Biochemist: The target is PatD, a heterocyst frequency control protein from Cyanobacteriota, possibly just one domain: MLTENQVQTVELFQKMIADLDFTDRIELHQKIRSLQKFFQDEIQSIQSDEYQVHSVLVEINKQMRLLSMDGMFLQTARQANTIETRVKQIRDRIKLLAQYCLVILGTEPD

The starting binder is a nanobody, numbered sequentially rather than by an antibody scheme: QVQLVETGGGLVQPGGSLRLSCTASGFTFSENNMTWYRQAPGKQRELVAVILDVGGSPNYTDSVRGRFTISRDNTKNMVYLQMNSLKPEDTAVYYCNVGGGSSWGQGTQVTVSS

Co-folded model of the target and the binder:
């Protein structure tokens, strides 16, 4: 069960992920890396007896690692269609991350 | 070992401003996210604002968004919290920390009272 402080922290993470800006690919990659650290530092260690919360935290960690790789590949992409594909992959992963955050945030105290 | 020293708290009237400072040592400051937390009497410590280690907007909980500004100076290993339009509900001890840190400073008391 998440405490009120843990809920606010997950909400902040969700907002920061949703606000990622694709204008500068180098900055985007750097921000994704920083948000991966924020997740590791503030969210990954959340303890919960609920299997669903634990399971989703593991999956968010996986998706953050994959997002970091997506950012790196976008930064180095040279062809327009490759860039477009990488942006779509990142946008889809951001949507998936937002859905996982909602699962955690939708868990109510018993 | 990680050391955090918070300063700048005080007693102010509602609508007033304070600027908190945090001096950090014992880790590579420029490579870590820095966070301000606060703890009101009888409550658990809560996150207030975070500033990422690399470029990007600082981020805030909804209760302080638009009123507080977090900033950092990597050359001085310092984090700041500019608090404007203070409300009685902002009354708390304010702490800074590196993300994931288990060592805490003494904090700095902010009291907003009419």
């Amino acid at each position: 069960m998440l405490t009120e402080n843990q809920v606010q922290t997950v909400e902040l993470f969700q907002k920061m992920i949703a606000d990622l800006d694709f204008t500068d690919r180098i900055e985007l990659h750097q921000k994704i890396r920083s948000l991966q650290k924020f997740f590791q530092d503030e969210i990954q260690s959340i303890q919960s007896d609920e299997y669903q919360v634990h399971s989703v935290l593991v999956e968010i960690n996986k998706q953050m690692r994959l997002l970091s790789m997506d950012g790196m590949f976008l930064q180095t992409a040279r062809q327009a269609n490759t860039i477009e594909t990488r942006v779509k992959q990142i946008r889809d992963r951001i949507k998936l991350l937002a859905q996982y955050c909602l699962v955690i945030l939708g868990t109510e105290p018993d | 070992q990680v050391q955090l020293v918070e300063t700048g708290g005080g007693l102010v009237q509602p609508g007033g401003s304070l600027r908190l400072s945090c001096t950090a040592s014992g880790f590579t400051f420029s490579e870590n996210n820095m966070t301000w937390y606060r703890q009101a009497p009888g409550k658990q410590r809560e996150l207030v604002a975070v500033i990422l280690d690399v470029g990007g907007s600082p981020n805030y909980t909804d209760s302080v968004r638009g009123r507080f500004t977090i900033s950092r100076d990597n050359t001085k290993n310092m984090v700041y919290l500019q608090m404007n339009s203070l409300k009685p509900e902002d009354t708390a001890v304010y702490y800074c920390n590196v993300g994931g840190g288990s060592s805490w400073g003494q904090g700095t008391q902010v009291t907003v009272s009419s």

How does it sit?

Structural biologist: Against target helices. In CDR2, V50 packs on target M16 and F38, L52 on S34 and L35, V54 on Q30 and K31, and N59 on L12 and M16. Binder D53 and N33 hydrogen-bond to target S34, while framework Y37, R45 and L47 reach target E42, N5 and F38, respectively. All structures and binding effects here are computed estimates that experiments would have to confirm.

Biochemist: Take L52E/D53G, replacing both that leucine and the neighboring hydrogen-bonding aspartate. Is it predicted to bind less well than the start?

Structural biologist: Yes, far weaker binding is predicted, with no reliable pose. Charge beside target L35 and the lost bond to S34 are both plausible causes.

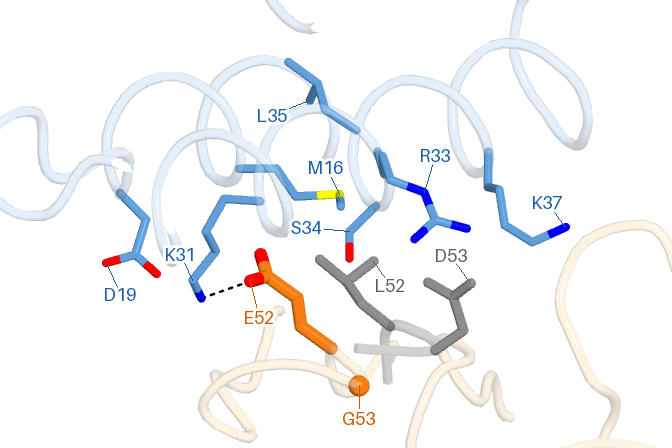
L52E/D53G near target S34 and L35, with old side chains gray, new ones orange and target residues blue. Only one of the repeated predictions is pictured each time, with dashes for its possible hydrogen bonds; some don't hold up in repeat predictions, and the text doesn't count them.

Biochemist: V50D/D53N changes the valine on target M16 and F38 and the aspartate on S34. Is it expected to bind worse?

Structural biologist: Yes, much worse, by prediction, and its placement is uncertain. Burying a carboxylate against hydrophobic residues is probably costly, though D53N could contribute.

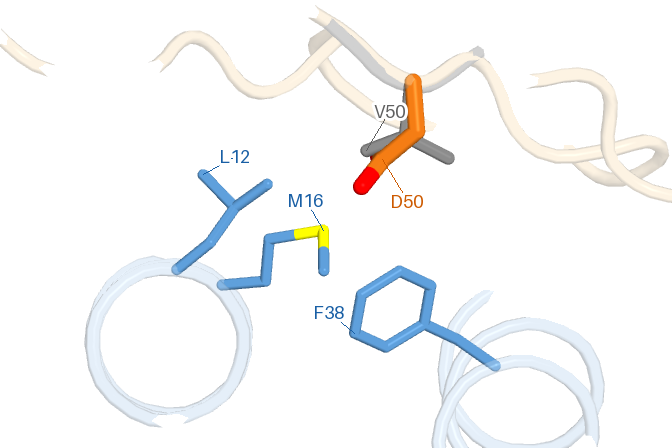
V50D, laid onto the earlier pose, near target L12, M16 and F38.

Biochemist: In CDR3, G100 only grazes target D41 and E42. Does G100Y make a better binder?

Structural biologist: No, a far worse one is predicted, without a dependable pose. Tyrosine may fit this acidic edge poorly, but such faint contacts explain little.

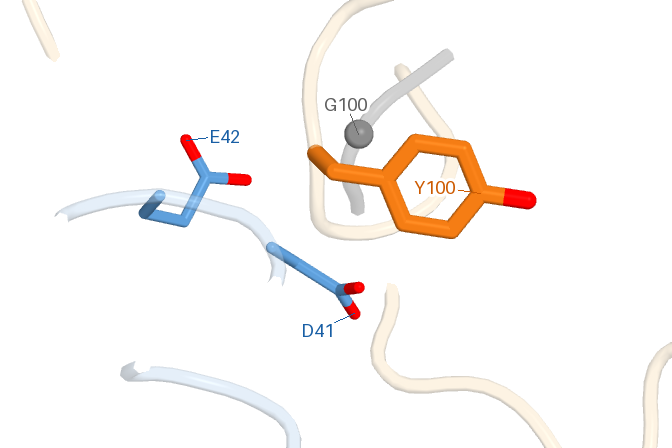
G100Y, laid onto the earlier pose, beside target D41 and E42.

Biochemist: Binder N32 brushes target K37, and binder T35 brushes E42. What happens with N32S/T35I?

Structural biologist: Predicted binding deteriorates sharply, and no convincing pose emerges. Neither old contact accounts for that; the edits might disturb CDR1's shape.

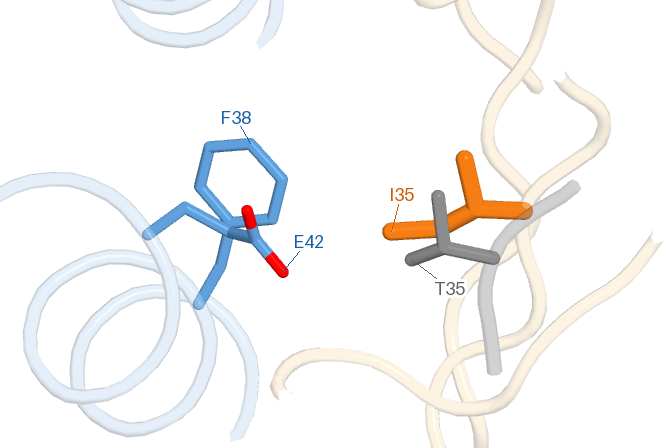
T35I near target F38 and E42.

Biochemist: G56S/G100H replaces glycines lightly touching target E27 and K31, and D41 and E42, respectively. Keep or toss?

Structural biologist: Keep; predicted binding improves greatly, making this the running best. S56 has no persistent target contact and H100 just skims D41, so contacts don't explain it. Replacing glycines may steady the loops, but neither edit can take sole credit.

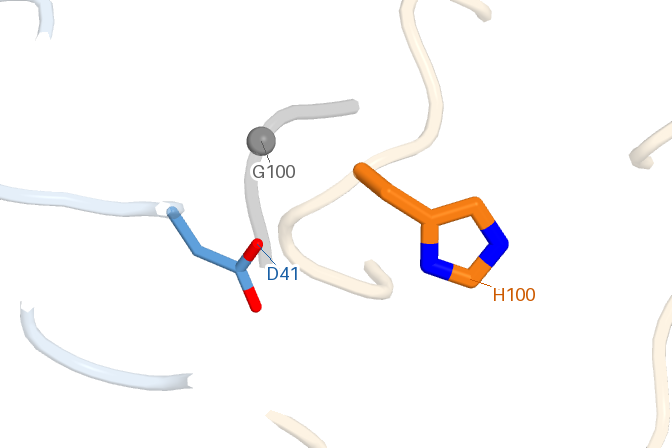
G100H beside target D41.

Biochemist: On that design, L52F/D53E/G99F alters the pair at target S34 and L35, plus a CDR3 glycine skirting D41 and E42. Any penalty?

Structural biologist: Yes, a heavy predicted penalty, with no trustworthy pose. All three side chains grow, so crowding is plausible.

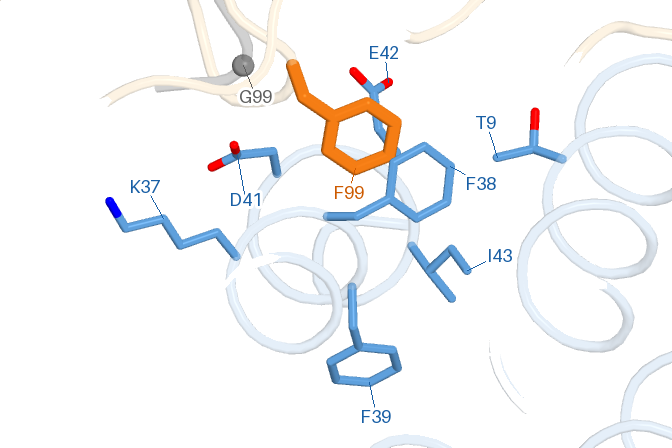
G99F, laid onto the earlier pose, near target F38, D41 and E42.

Biochemist: N33S shortens the CDR1 residue hydrogen-bonded to target S34's backbone. Is it predicted to bind less well than the running best?

Structural biologist: Yes, far weaker binding is predicted, and the model finds no secure placement. Serine is probably too short to keep that bond.

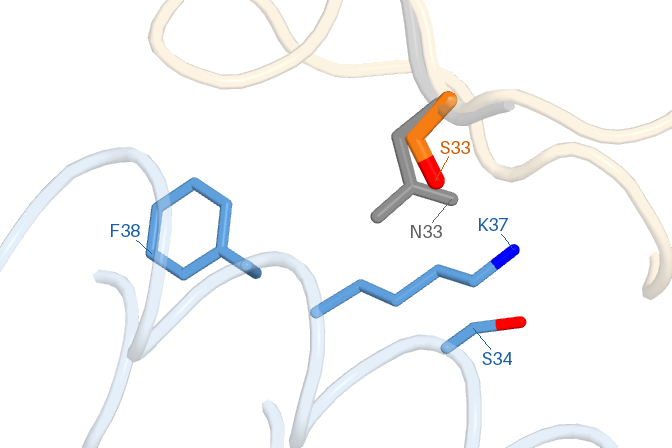
N33S, laid onto the earlier pose, near target S34, K37 and F38.

Biochemist: V50A/S57R changes the valine on target M16 and F38, and a CDR2 serine now hydrogen-bonded to target K31. Will predicted binding be worse?

Structural biologist: Yes, it is expected to be much worse, with the pose unresolved. Alanine could leave a cavity, and arginine could repel the lysine.

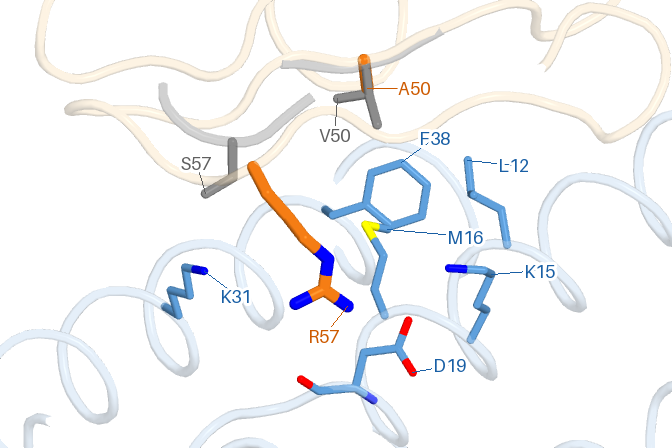
V50A/S57R, laid onto the earlier pose, near target M16, K31 and F38.

Biochemist: V54 rests on target Q30 and K31. Does V54K improve the binder?

Structural biologist: No, the prediction is far worse and gives no firm pose. Lysine likely brings unwelcome positive charge near target K31 and R33.

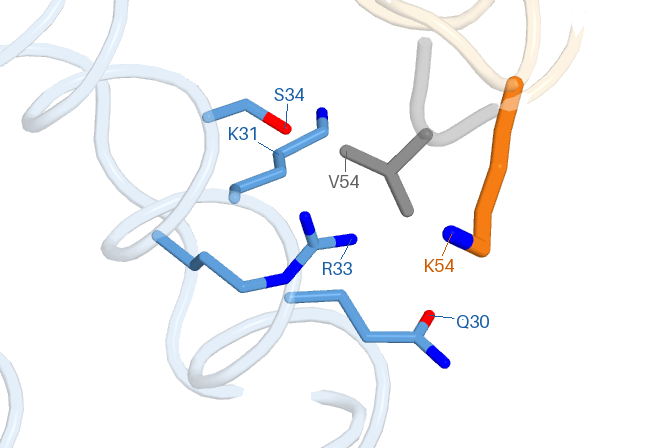
V54K, laid onto the earlier pose, near target Q30, K31 and R33.

Biochemist: What happens to binding with S57D, replacing the serine bonded to target K31?

Structural biologist: It is predicted to improve, and this becomes the running best. D57 forms a salt bridge with K31, so charge pairing likely adds to what a neutral hydrogen bond offered.

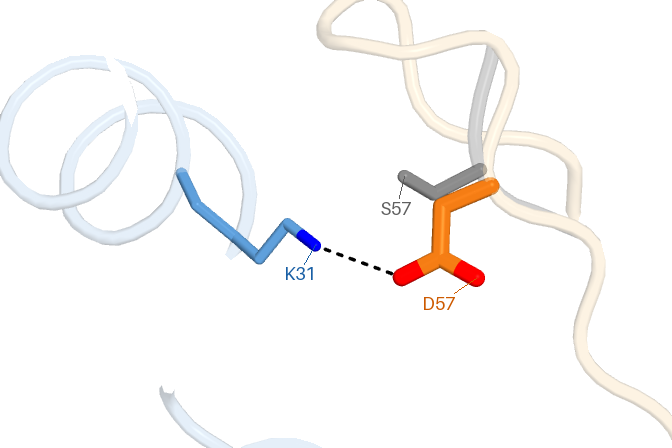
S57D beside target K31.

Biochemist: D57N swaps that salt-bridging aspartate for its amide. Keep or toss?

Structural biologist: Toss; modelled binding worsens greatly. N57 holds no steady contact, and binder E31 loses its backbone hydrogen bond to target K37. Since the two side chains are similar in size, charge seems to be what matters.

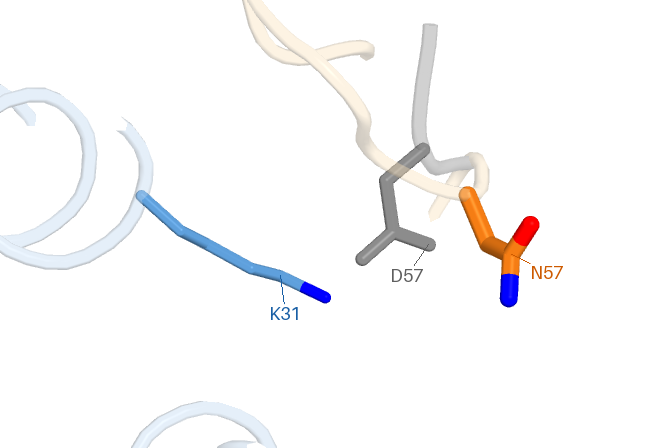
D57N near target K31.

Biochemist: E31S/H100G changes that CDR1 glutamate bonded to target K37, and the histidine now packed against target D41. Any penalty?

Structural biologist: Yes, a large one is predicted, with no reliable pose. Serine could still make a backbone bond, so loop shape or lost histidine packing may be involved. This round cannot separate them.

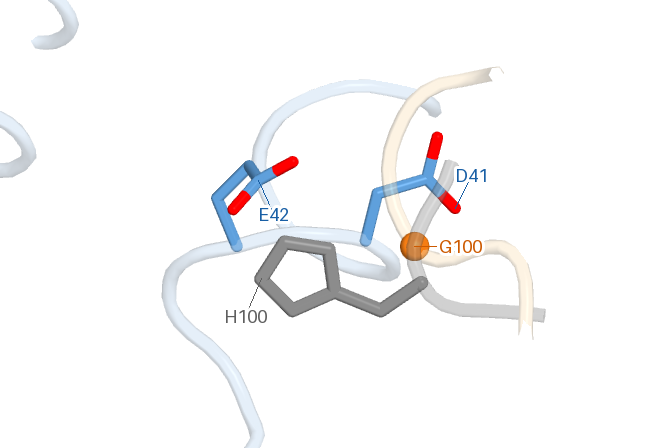
H100G near target D41 and E42.

Biochemist: G55L/D57E/H100G changes a CDR2 glycine lacking stable contact, the aspartate paired with target K31, and the histidine on D41. Is it predicted to bind less well than the running best?

Structural biologist: No, better binding is predicted, and all three carry forward. L55 packs on target E27, E57 both packs and salt-bridges with K31, and G100 grazes D41 and E42. The added CDR2 packing may explain the gain. Histidine is dispensable here, which casts suspicion on E31S in the previous round.

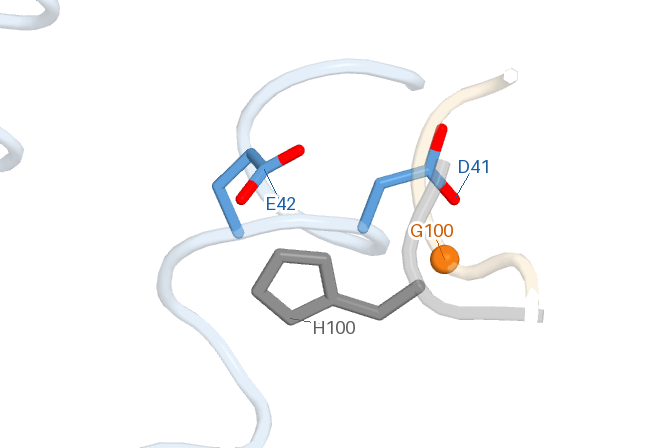
H100G beside target D41 and E42.

Biochemist: V50H again edits the valine against target M16 and F38. Is binding expected to be worse?

Structural biologist: Yes, far worse in the prediction, and the pose is undetermined. Histidine is larger and more polar. Together with the aspartate and alanine variants, this suggests a snug hydrophobic site.

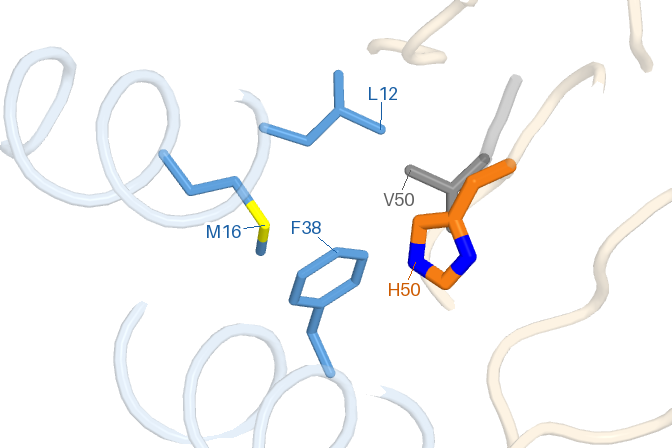
V50H near target L12, M16 and F38.

Biochemist: N59 packs on target M16. Does N59D make a better binder?

Structural biologist: No, a much worse one is computed. D59 turns up on another patch, touching target M69 and F73 and salt-bridging R86, but near the like-charged D70. Binder Q44 loses its backbone bond to target N5. Charge beside M16 may disfavor the original placement.

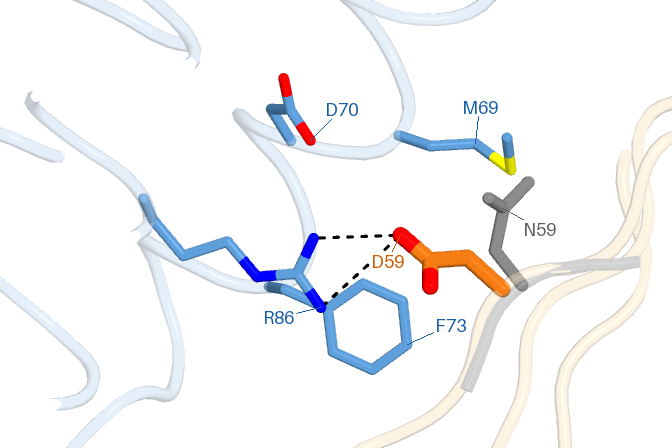
N59D, with the old binder laid onto the new pose, near target M69, D70, F73 and R86.

Biochemist: N33D/L52D/N59G replaces the asparagine bonded to target S34, the leucine on K31, S34 and L35, and the asparagine on M16. What happens?

Structural biologist: Modelled binding deteriorates badly, and the pose changes. D33 meets target M69 and F73, D52 touches F73 and salt-bridges R86, and G59 brushes M72 and T76. The new salt bridge apparently cannot repay the lost contacts.

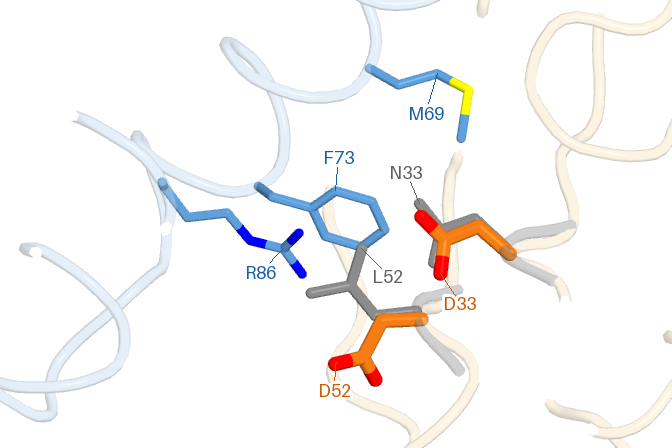
L52D and N33D, with the old binder laid onto the new pose, near target M69, F73 and R86.

Biochemist: N32P puts proline where CDR1 just brushes target K37. Keep or toss?

Structural biologist: Toss; predicted binding falls steeply, with no credible pose. That slight contact can't explain it, but proline might distort the backbone next to binder N33.

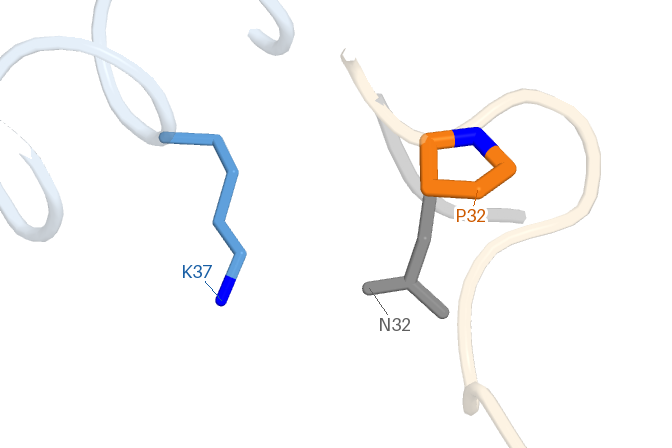
N32P near target K37.

Biochemist: Which design is best overall?

Structural biologist: The one carrying G55L/G56S/S57E relative to the start, with glycine restored at 100. It is predicted to bind far better, through a confidently modelled interface: QVQLVETGGGLVQPGGSLRLSCTASGFTFSENNMTWYRQAPGKQRELVAVILDVLSEPNYTDSVRGRFTISRDNTKNMVYLQMNSLKPEDTAVYYCNVGGGSSWGQGTQVTVSS

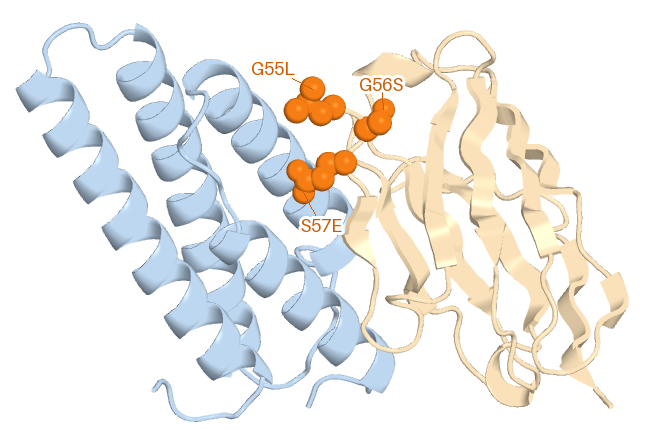
The final complex, target pale blue and binder pale orange, with side chains differing from the start as orange spheres.

Biochemist: So what does this target want?

Structural biologist: The predictions favor a CDR2-led interface: compact, hydrophobic V50 on target M16 and F38, L52 on S34 and L35, V54 on Q30 and K31, and neutral N59 on M16. They favor an acid at binder 57 for target K31, and asparagine at 33 for S34's backbone. Binder D53, also bonded to S34, and L55 and S56 belong to the best design, though none is tested alone; the same goes for L52. Framework Y37, L47 and residues 44 to 46 hold target E42, F38 and N5. The predictions disfavor positive charge near target K31, polar or charged replacements at binder 50 and 52, an acid at 59, tyrosine at 100 and proline at 32.